Researcher: The target is peptide-methionine (R)-S-oxide reductase from Panagrolaimidae.

Target sequence: MSEAKEIPYEKSALERLGKKDVKEVTDEEWKSVLTPHEYEITRKAGTELPNTGNYNLTFNPGKYTCKCCGTELFVSDAKFRTKCGWPAFGESVGKDLNIIRLPCFKKDYERTEIRCKICDAHLGHVFQEDNTPTGERYCVNSCAIDFKDETPSS

Starting minibinder: QMSKKEKLLEELKKLLEEYKAKMKEAVKSSSDPEKAADKVIDEFFKILKAQAKNIDADDLFDLAQELYQAGQKVLAQQ

Predicted complex (target, then binder):
């Protein structure tokens, strides 16, 4: 019986570098393994254009992990359909177990940035939104996360 | 003296205020307020995407979120 070597999943950037500890990863190493777009978003706090992300319309059962370090951030049950232009989650795994919130100040208003607590990757922002089941909307860049599809096989 | 990029951003902010008013009217006058709000959002986001090469993506994000949030606020008042 052969091993299932080609299981279809995206390896995190950390796995592709062959490392286990994010503290050992330099910015140059992140840049070398991430696409320019992924690097700009996750390491330089860039933002995707609205309605362009791969996961905007994904609702298959599964888990969303950090693009950079592979840490679990959201589950599909928390994802909801919305017209905000980016993937939207009502809550994170373990109520921010692996997410850190940071103030994000602009001249005219402020936002709450969310980052991966493990590797400091920029994920997006969280907003107060009364019309959601939790009162919150995590607005996440698709390229900052990977989706591990858990739809039952065969 | 404002740059070309800064002038365009100011124009989009003015358009955003027009779209907020359009949002309020569309939601108020529609038998399906959520679908009406969605149409206003889709129209504005198309305009934002057309400016992707001319405006920083972070500024486009802010414009998009502001209209979306204005729509959610008006819908909550229904």
């Amino acid at each position: 019986m052969s091993e299932a070597k080609e299981i279809p999943y995206e390896k995190s950037a950390l796995e592709r570098l062959g490392k286990k500890d994010v503290k050992e990863v330099t910015d140059e190493e992140w840049k070398s393994v991430l696409t320019p777009h992924e690097y700009e978003i996750t390491r330089k706090a860039g933002t995707e254009l609205p309605n362009t992300g791969n996961y905007n319309l994904t609702f298959n059962p599964g888990k969303y992990t950090c693009k950079c370090c592979g840490t679990e951030l959201f589950v599909s049950d928390a994802k909801f359909r919305t017209k905000c232009g980016w993937p939207a989650f009502g809550e994170s795994v373990g109520k921010d177990l692996n997410i850190i919130r940071l103030p994000c100040f602009k001249k005219d208003y402020e936002r709450t940035e969310i980052r991966c607590k493990i590797c400091d990757a920029h994920l997006g922002h969280v907003f107060q939104e009364d019309n959601t089941p939790t009162g919150e909307r995590y607005c996440v860049n698709s390229c900052a996360i990977d989706f591990k599809d858990e739809t039952p096989s065969s | 003296q404002m740059s070309k990029k800064e002038k365009l951003l100011e124009e989009l902010k003015k358009l955003l205020e027009e779209y907020k008013a359009k949002m309020k009217e569309a939601v108020k006058s529609s038998s399906d307020p959520e679908k009406a709000a969605d149409k206003v959002i889709d129209e504005f986001f198309k305009i934002l995407k057309a400016q992707a090469k001319n405006i920083d993506a972070d500024d486009l994000f802010d414009l998009a979120q502001e209209l979306y949030q204005a729509g959610q606020k008006v819908l909550a008042q229904q």

Modeller: All structures and binding effects here are computed, and none is measured.

Researcher: If we introduce Ala52 to Gly in the binder, should we expect an improvement?

Modeller: No, expect no meaningful change. Ala52, in the second helix, rests against the target's Leu49, which glycine only grazes. The methyl group seems dispensable, and the starting sequence remains the working design.

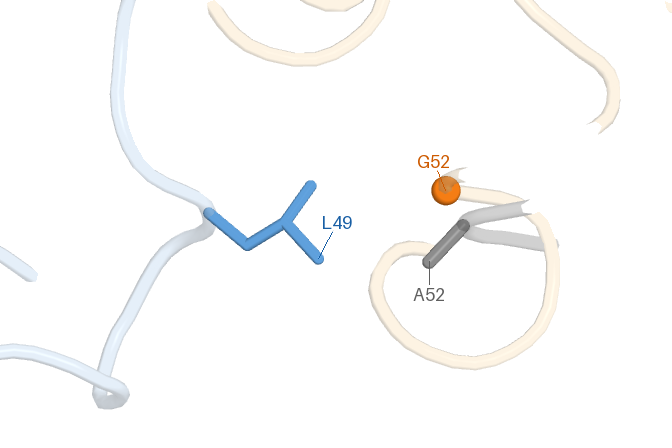
Ala52 to Gly beside the target's Leu49, with the old side chain gray, the new one orange and target residues blue. Each close-up shows one of several predicted models, with close polar atoms joined by dashes; the text follows the consensus of the predictions, so the two can differ.

Researcher: What does Leu60 to Arg do to binding?

Modeller: Predicted binding is about unchanged. In the third helix, leucine only brushes the target's Leu49, while arginine lies against it and hydrogen-bonds to the Thr47 backbone. The binder's Asp62 loses its salt bridge to Lys106, perhaps offsetting that. We keep leucine.

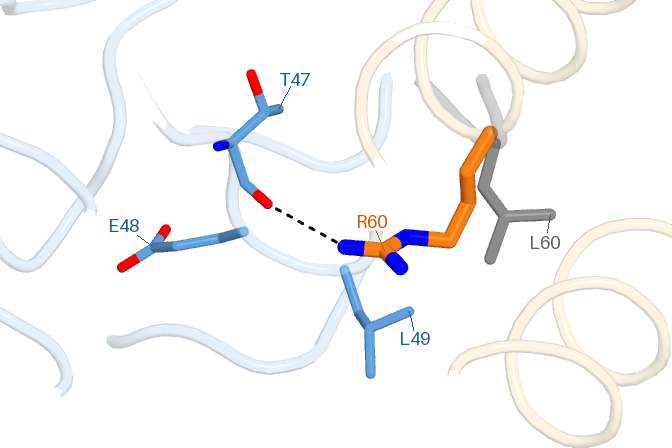
Leu60 to Arg with the target's Thr47, Glu48 and Leu49.

Researcher: With Ala57 to Leu, would the complex be more or less stable?

Modeller: About equally stable, as modelled. Both side chains merely skim the target's Thr47 and Leu49, so the added bulk finds little to grip. The swap is dropped.

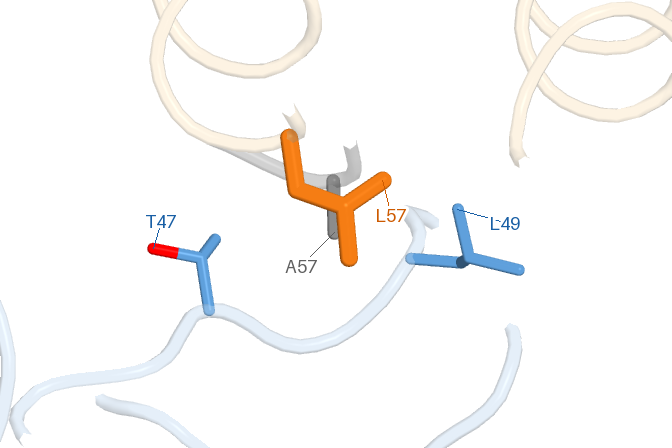
Ala57 to Leu with the target's Thr47 and Leu49.

Researcher: Should we expect Asp38 to Lys to help?

Modeller: No, expect a steep decline, with no reliable placement of the binder. Asp38, in the second helix, lies against the target's Lys83, so lysine probably sets two positive charges side by side. Aspartate stays.

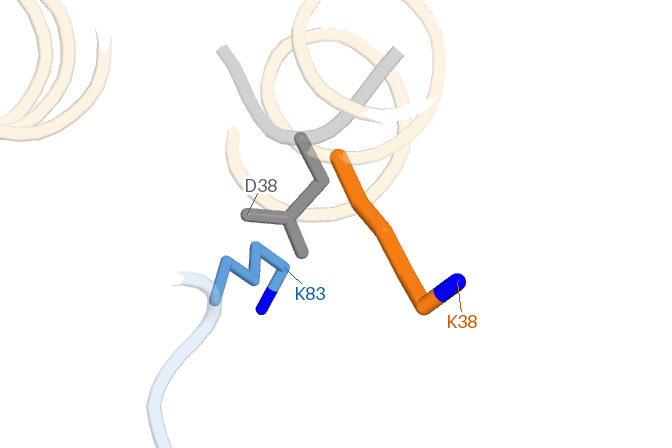
Asp38 to Lys beside the target's Lys83.

Researcher: Explain the effect of Phe61 to Trp.

Modeller: It greatly impairs predicted binding, leaving the docking uncertain. From the third helix, Phe61 nestles among the target's Thr47, Trp86, Arg111, His125, Phe127 and Cys139. This pocket seems to need a close fit, and tryptophan may be too large. We keep phenylalanine.

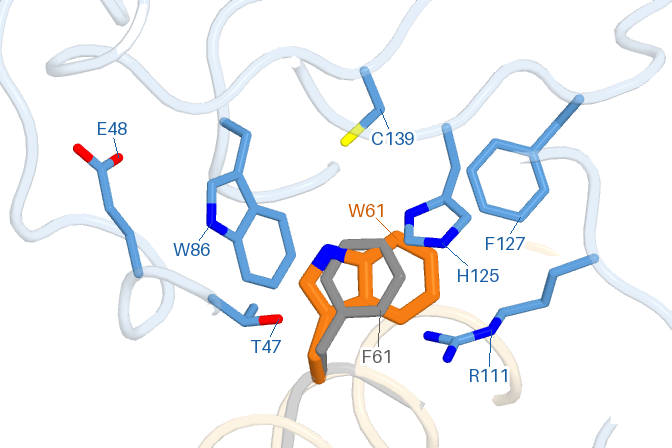
Phe61 to Trp among the target's Thr47, Trp86, Arg111, His125, Phe127 and Cys139.

Researcher: How stable is the complex with Phe45 to Tyr and Phe61 to Asp together?

Modeller: Far less stable in the prediction, with no convincing bound arrangement. Phe45, in the second helix, normally covers the target's Pro50, Cys84 and Gly85. Aspartate at 61 would put a small, charged group in a ring-lined pocket, which is plausibly costly, but this round cannot separate the swaps. Neither is kept.

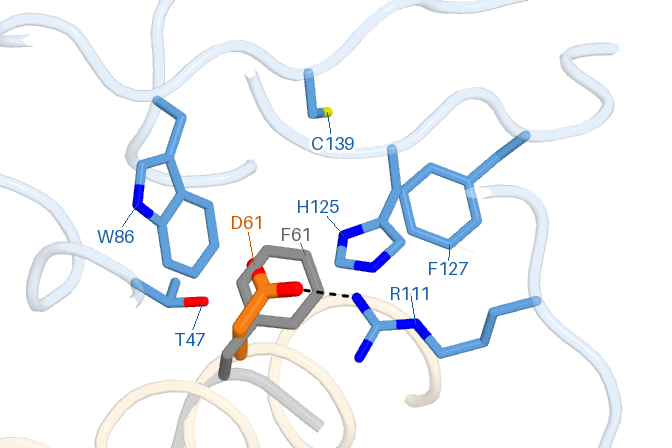
Phe61 to Asp among the target's Thr47, Trp86, Arg111, His125, Phe127 and Cys139.

Researcher: Would Tyr68 to Ile improve the binder?

Modeller: No, expect a large decline and no dependable pose. Tyr68, in the third helix, hydrogen-bonds to the target's Thr82 and Glu129 and presses against Lys83, Cys84 and Arg137. Isoleucine has neither the flat ring nor the hydroxyl, and either loss could matter. Tyrosine stays.

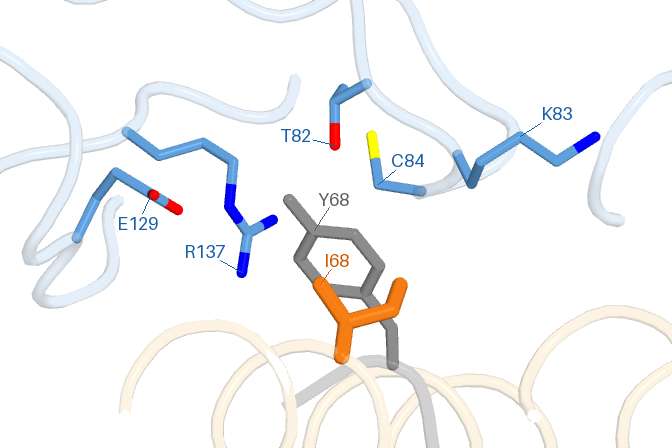
Tyr68 to Ile with the target's Thr82, Lys83, Cys84, Glu129 and Arg137.

Researcher: What do Ile41 to Leu and Gln72 to Asn do together?

Modeller: They enhance predicted binding, and both enter the working design. Binder position 41 grazes the target's Lys83 before and after. The shorter amide at 72 still brushes Glu129 but no longer Asn131. These faint contacts don't explain the gain, and neither swap can be credited alone.

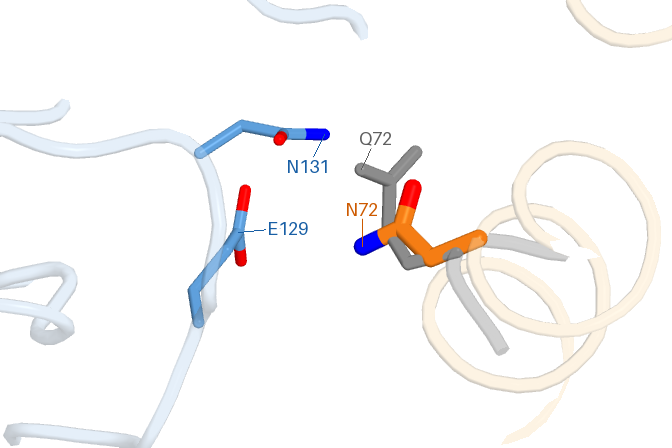
Gln72 to Asn near the target's Glu129 and Asn131.

Researcher: Does Lys49 to Met make the complex more or less stable?

Modeller: Less stable, as computed. The binder's Lys49, in the second helix, lies on the target's Pro50 and Thr52. Methionine keeps Pro50 but trades Thr52 for the target's Leu49. Lysine's charged tip may suit this loop better than a wholly nonpolar chain, so it stays.

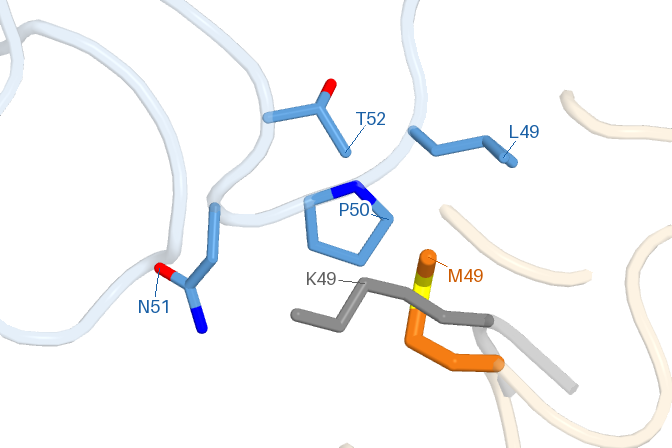
Lys49 to Met with the target's Leu49, Pro50, Asn51 and Thr52.

Researcher: If we introduce Ala52 to Gly into the current working design, should we expect an improvement?

Modeller: Yes, improvement is expected, and we carry it forward. Glycine again loosens the contact with the target's Leu49, but now the binder's Phe45 packs against Gly85, its Leu48 meets Pro50, and its Asn72 hydrogen-bonds to Glu129. Removing the methyl may let the helices settle differently. The same swap was neutral earlier, so its value seems to depend on the surrounding sequence.

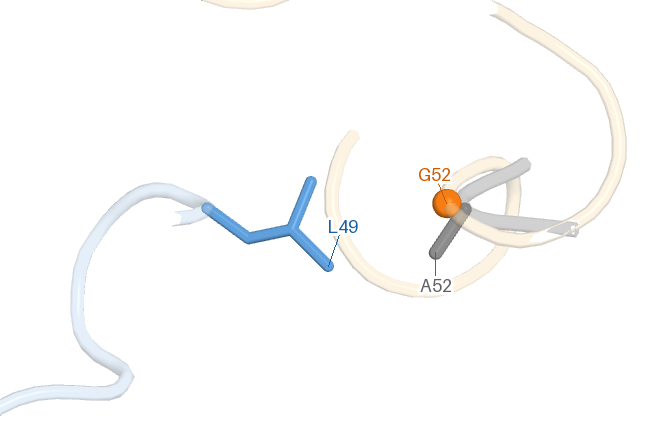
Ala52 to Gly beside the target's Leu49.

Researcher: What does Leu48 to Gln do to binding?

Modeller: It severely impairs predicted binding. Leucine, in the second helix, sits on the target's Pro50, which glutamine hardly reaches, and the binder's Lys49 comes off Thr52. A polar amide probably suits the proline ring poorly and might also disturb packing between the binder's helices. We keep leucine.

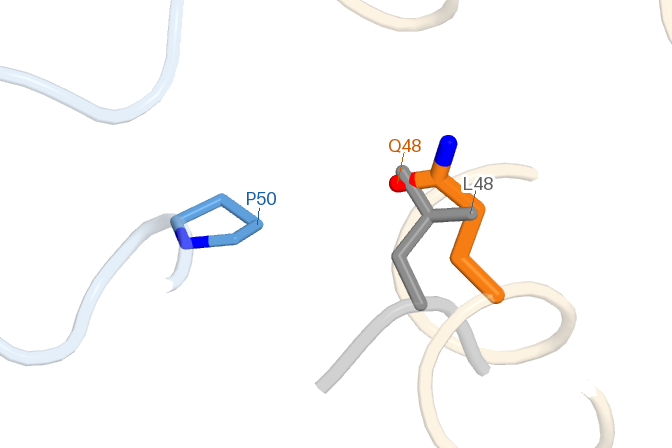
Leu48 to Gln beside the target's Pro50.

Researcher: And how does stability respond to Asp62 to Ser?

Modeller: The modelled complex is less stable. Asp62, in the third helix, forms salt bridges with the target's Lys106 and Arg111, while serine retains only the contact with Tyr109. The binder's Asp59 picks up Lys107 and Tyr109, apparently without making up the loss. Aspartate stays.

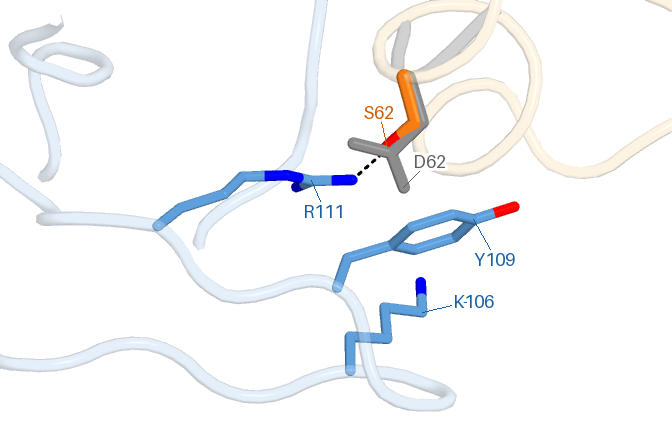
Asp62 to Ser with the target's Lys106, Tyr109 and Arg111.

Researcher: Should we expect Asp58 to Asn to improve things?

Modeller: Yes, improvement is expected, and it joins the working design. Asparagine, a helical turn before Asp62, gives up salt bridges to the target's Lys106 and Arg111, keeps a hydrogen bond to Thr47 and adds one to the Ala45 backbone. Unlike a carboxylate, its amide can donate to a backbone carbonyl. The binder's Glu66 now pairs with Arg111, and its Gln65 bonds to the Cys84 backbone. These gains seem to outweigh the losses, which include the binder's Leu48 leaving Pro50.

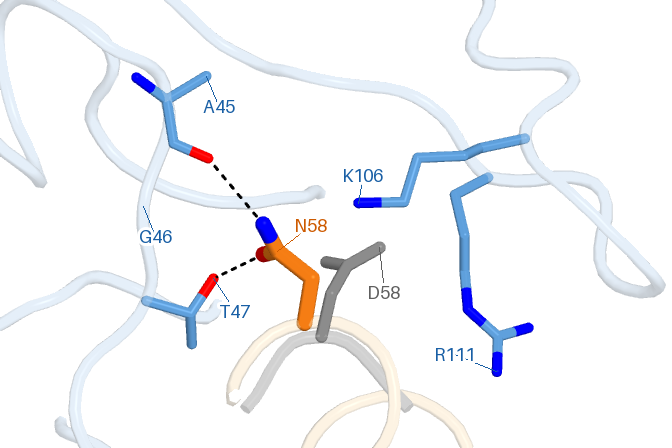
Asp58 to Asn with the target's Ala45, Gly46, Thr47, Lys106 and Arg111.

Researcher: Explain what Phe45 to Ser does.

Modeller: It impairs predicted binding. Serine hydrogen-bonds to the target's Asn51 but abandons Pro50, Cys84 and Gly85, and the new links from the binder's Gln65 and Glu66 disappear. A small polar group probably cannot replace the ring's broad nonpolar contact. We keep phenylalanine.

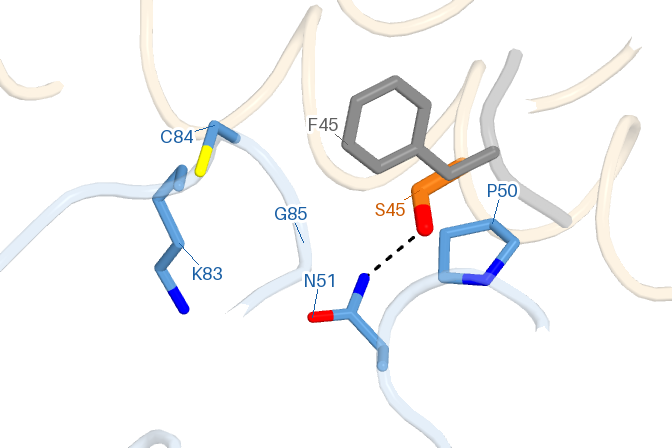
Phe45 to Ser with the target's Pro50, Asn51, Lys83, Cys84 and Gly85.

Researcher: Would Lys49 to Glu leave the complex more or less stable?

Modeller: Less stable, in the prediction. Glutamate holds on to the target's Thr52 but loses the target's Leu49, which lysine now touches. Methionine and glutamate shed different contacts, yet both remove the positive charge, so that may be what matters, though no salt bridge to the target explains it. Lysine stays.

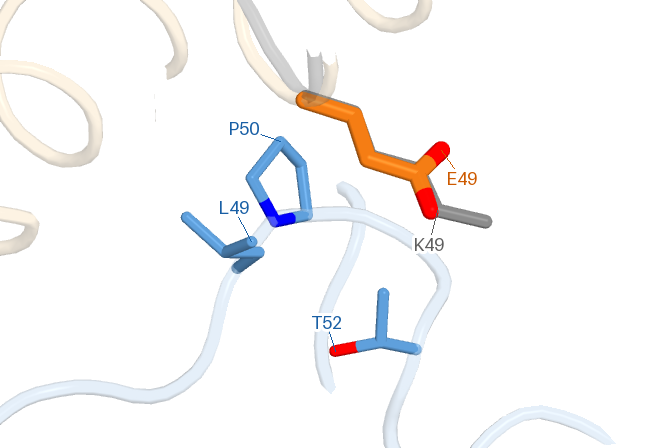
Lys49 to Glu with the target's Leu49, Pro50 and Thr52.

Researcher: Should we expect a gain from Leu9 to Phe?

Modeller: No, expect no meaningful change. Leu9, in the first helix, has no lasting contact with the target, and phenylalanine only skims its Asp108. The swap is not kept.

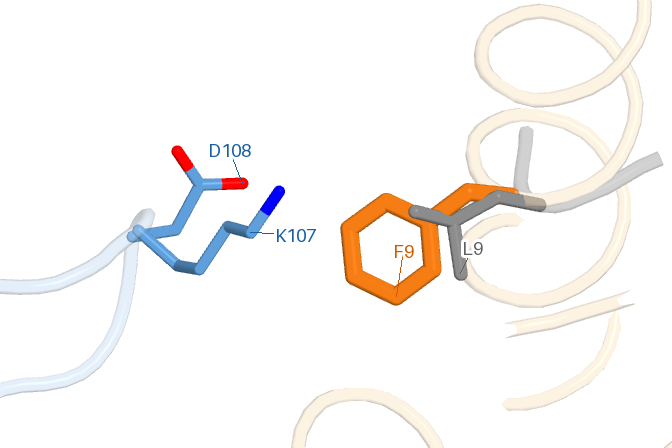
Leu9 to Phe near the target's Lys107 and Asp108.

Researcher: Which design is best overall?

Modeller: The one carrying Ile41 to Leu, Ala52 to Gly, Asp58 to Asn and Gln72 to Asn. It is predicted to bind far better than the start, with a confidently modelled interface.

Its sequence: QMSKKEKLLEELKKLLEEYKAKMKEAVKSSSDPEKAADKVLDEFFKILKAQGKNIDANDLFDLAQELYQAGNKVLAQQ

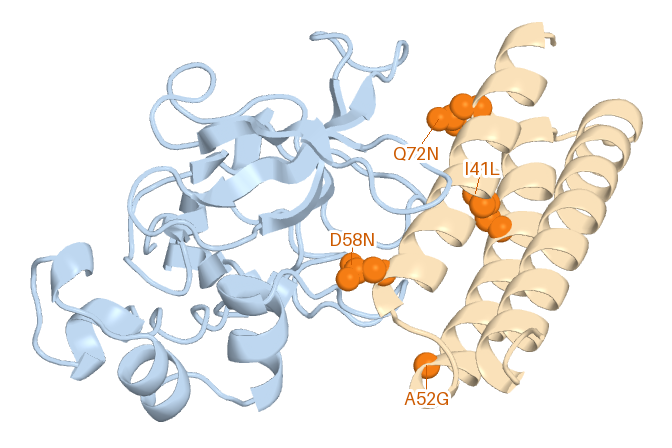
The whole final complex, with the target pale blue, the binder pale orange and side chains that differ from the start as orange spheres.

Researcher: What does this target want from a binder?

Modeller: The predictions favor an interface carried by the second and third helices, with aromatic anchors: Phe61 in the pocket by the target's Trp86 and Phe127, Tyr68 bonding to its Thr82 and Glu129, and Phe45 over its Pro50 and Cys84. They favor acids at binder position 38, beside the target's Lys83, and at 62, facing its Arg111, but a neutral amide at 58. Along the target's loop around Pro50, they prefer a binder with leucine at 48, lysine at 49 and, with Leu41 and Asn72 present, glycine at 52.

They argue against enlarging Phe61, removing the rings at 45 or 68, putting a positive charge at 38, making 48 polar, or taking the charge from 49 or 62. Extra bulk at 9, 57 or 60 brings no predicted benefit.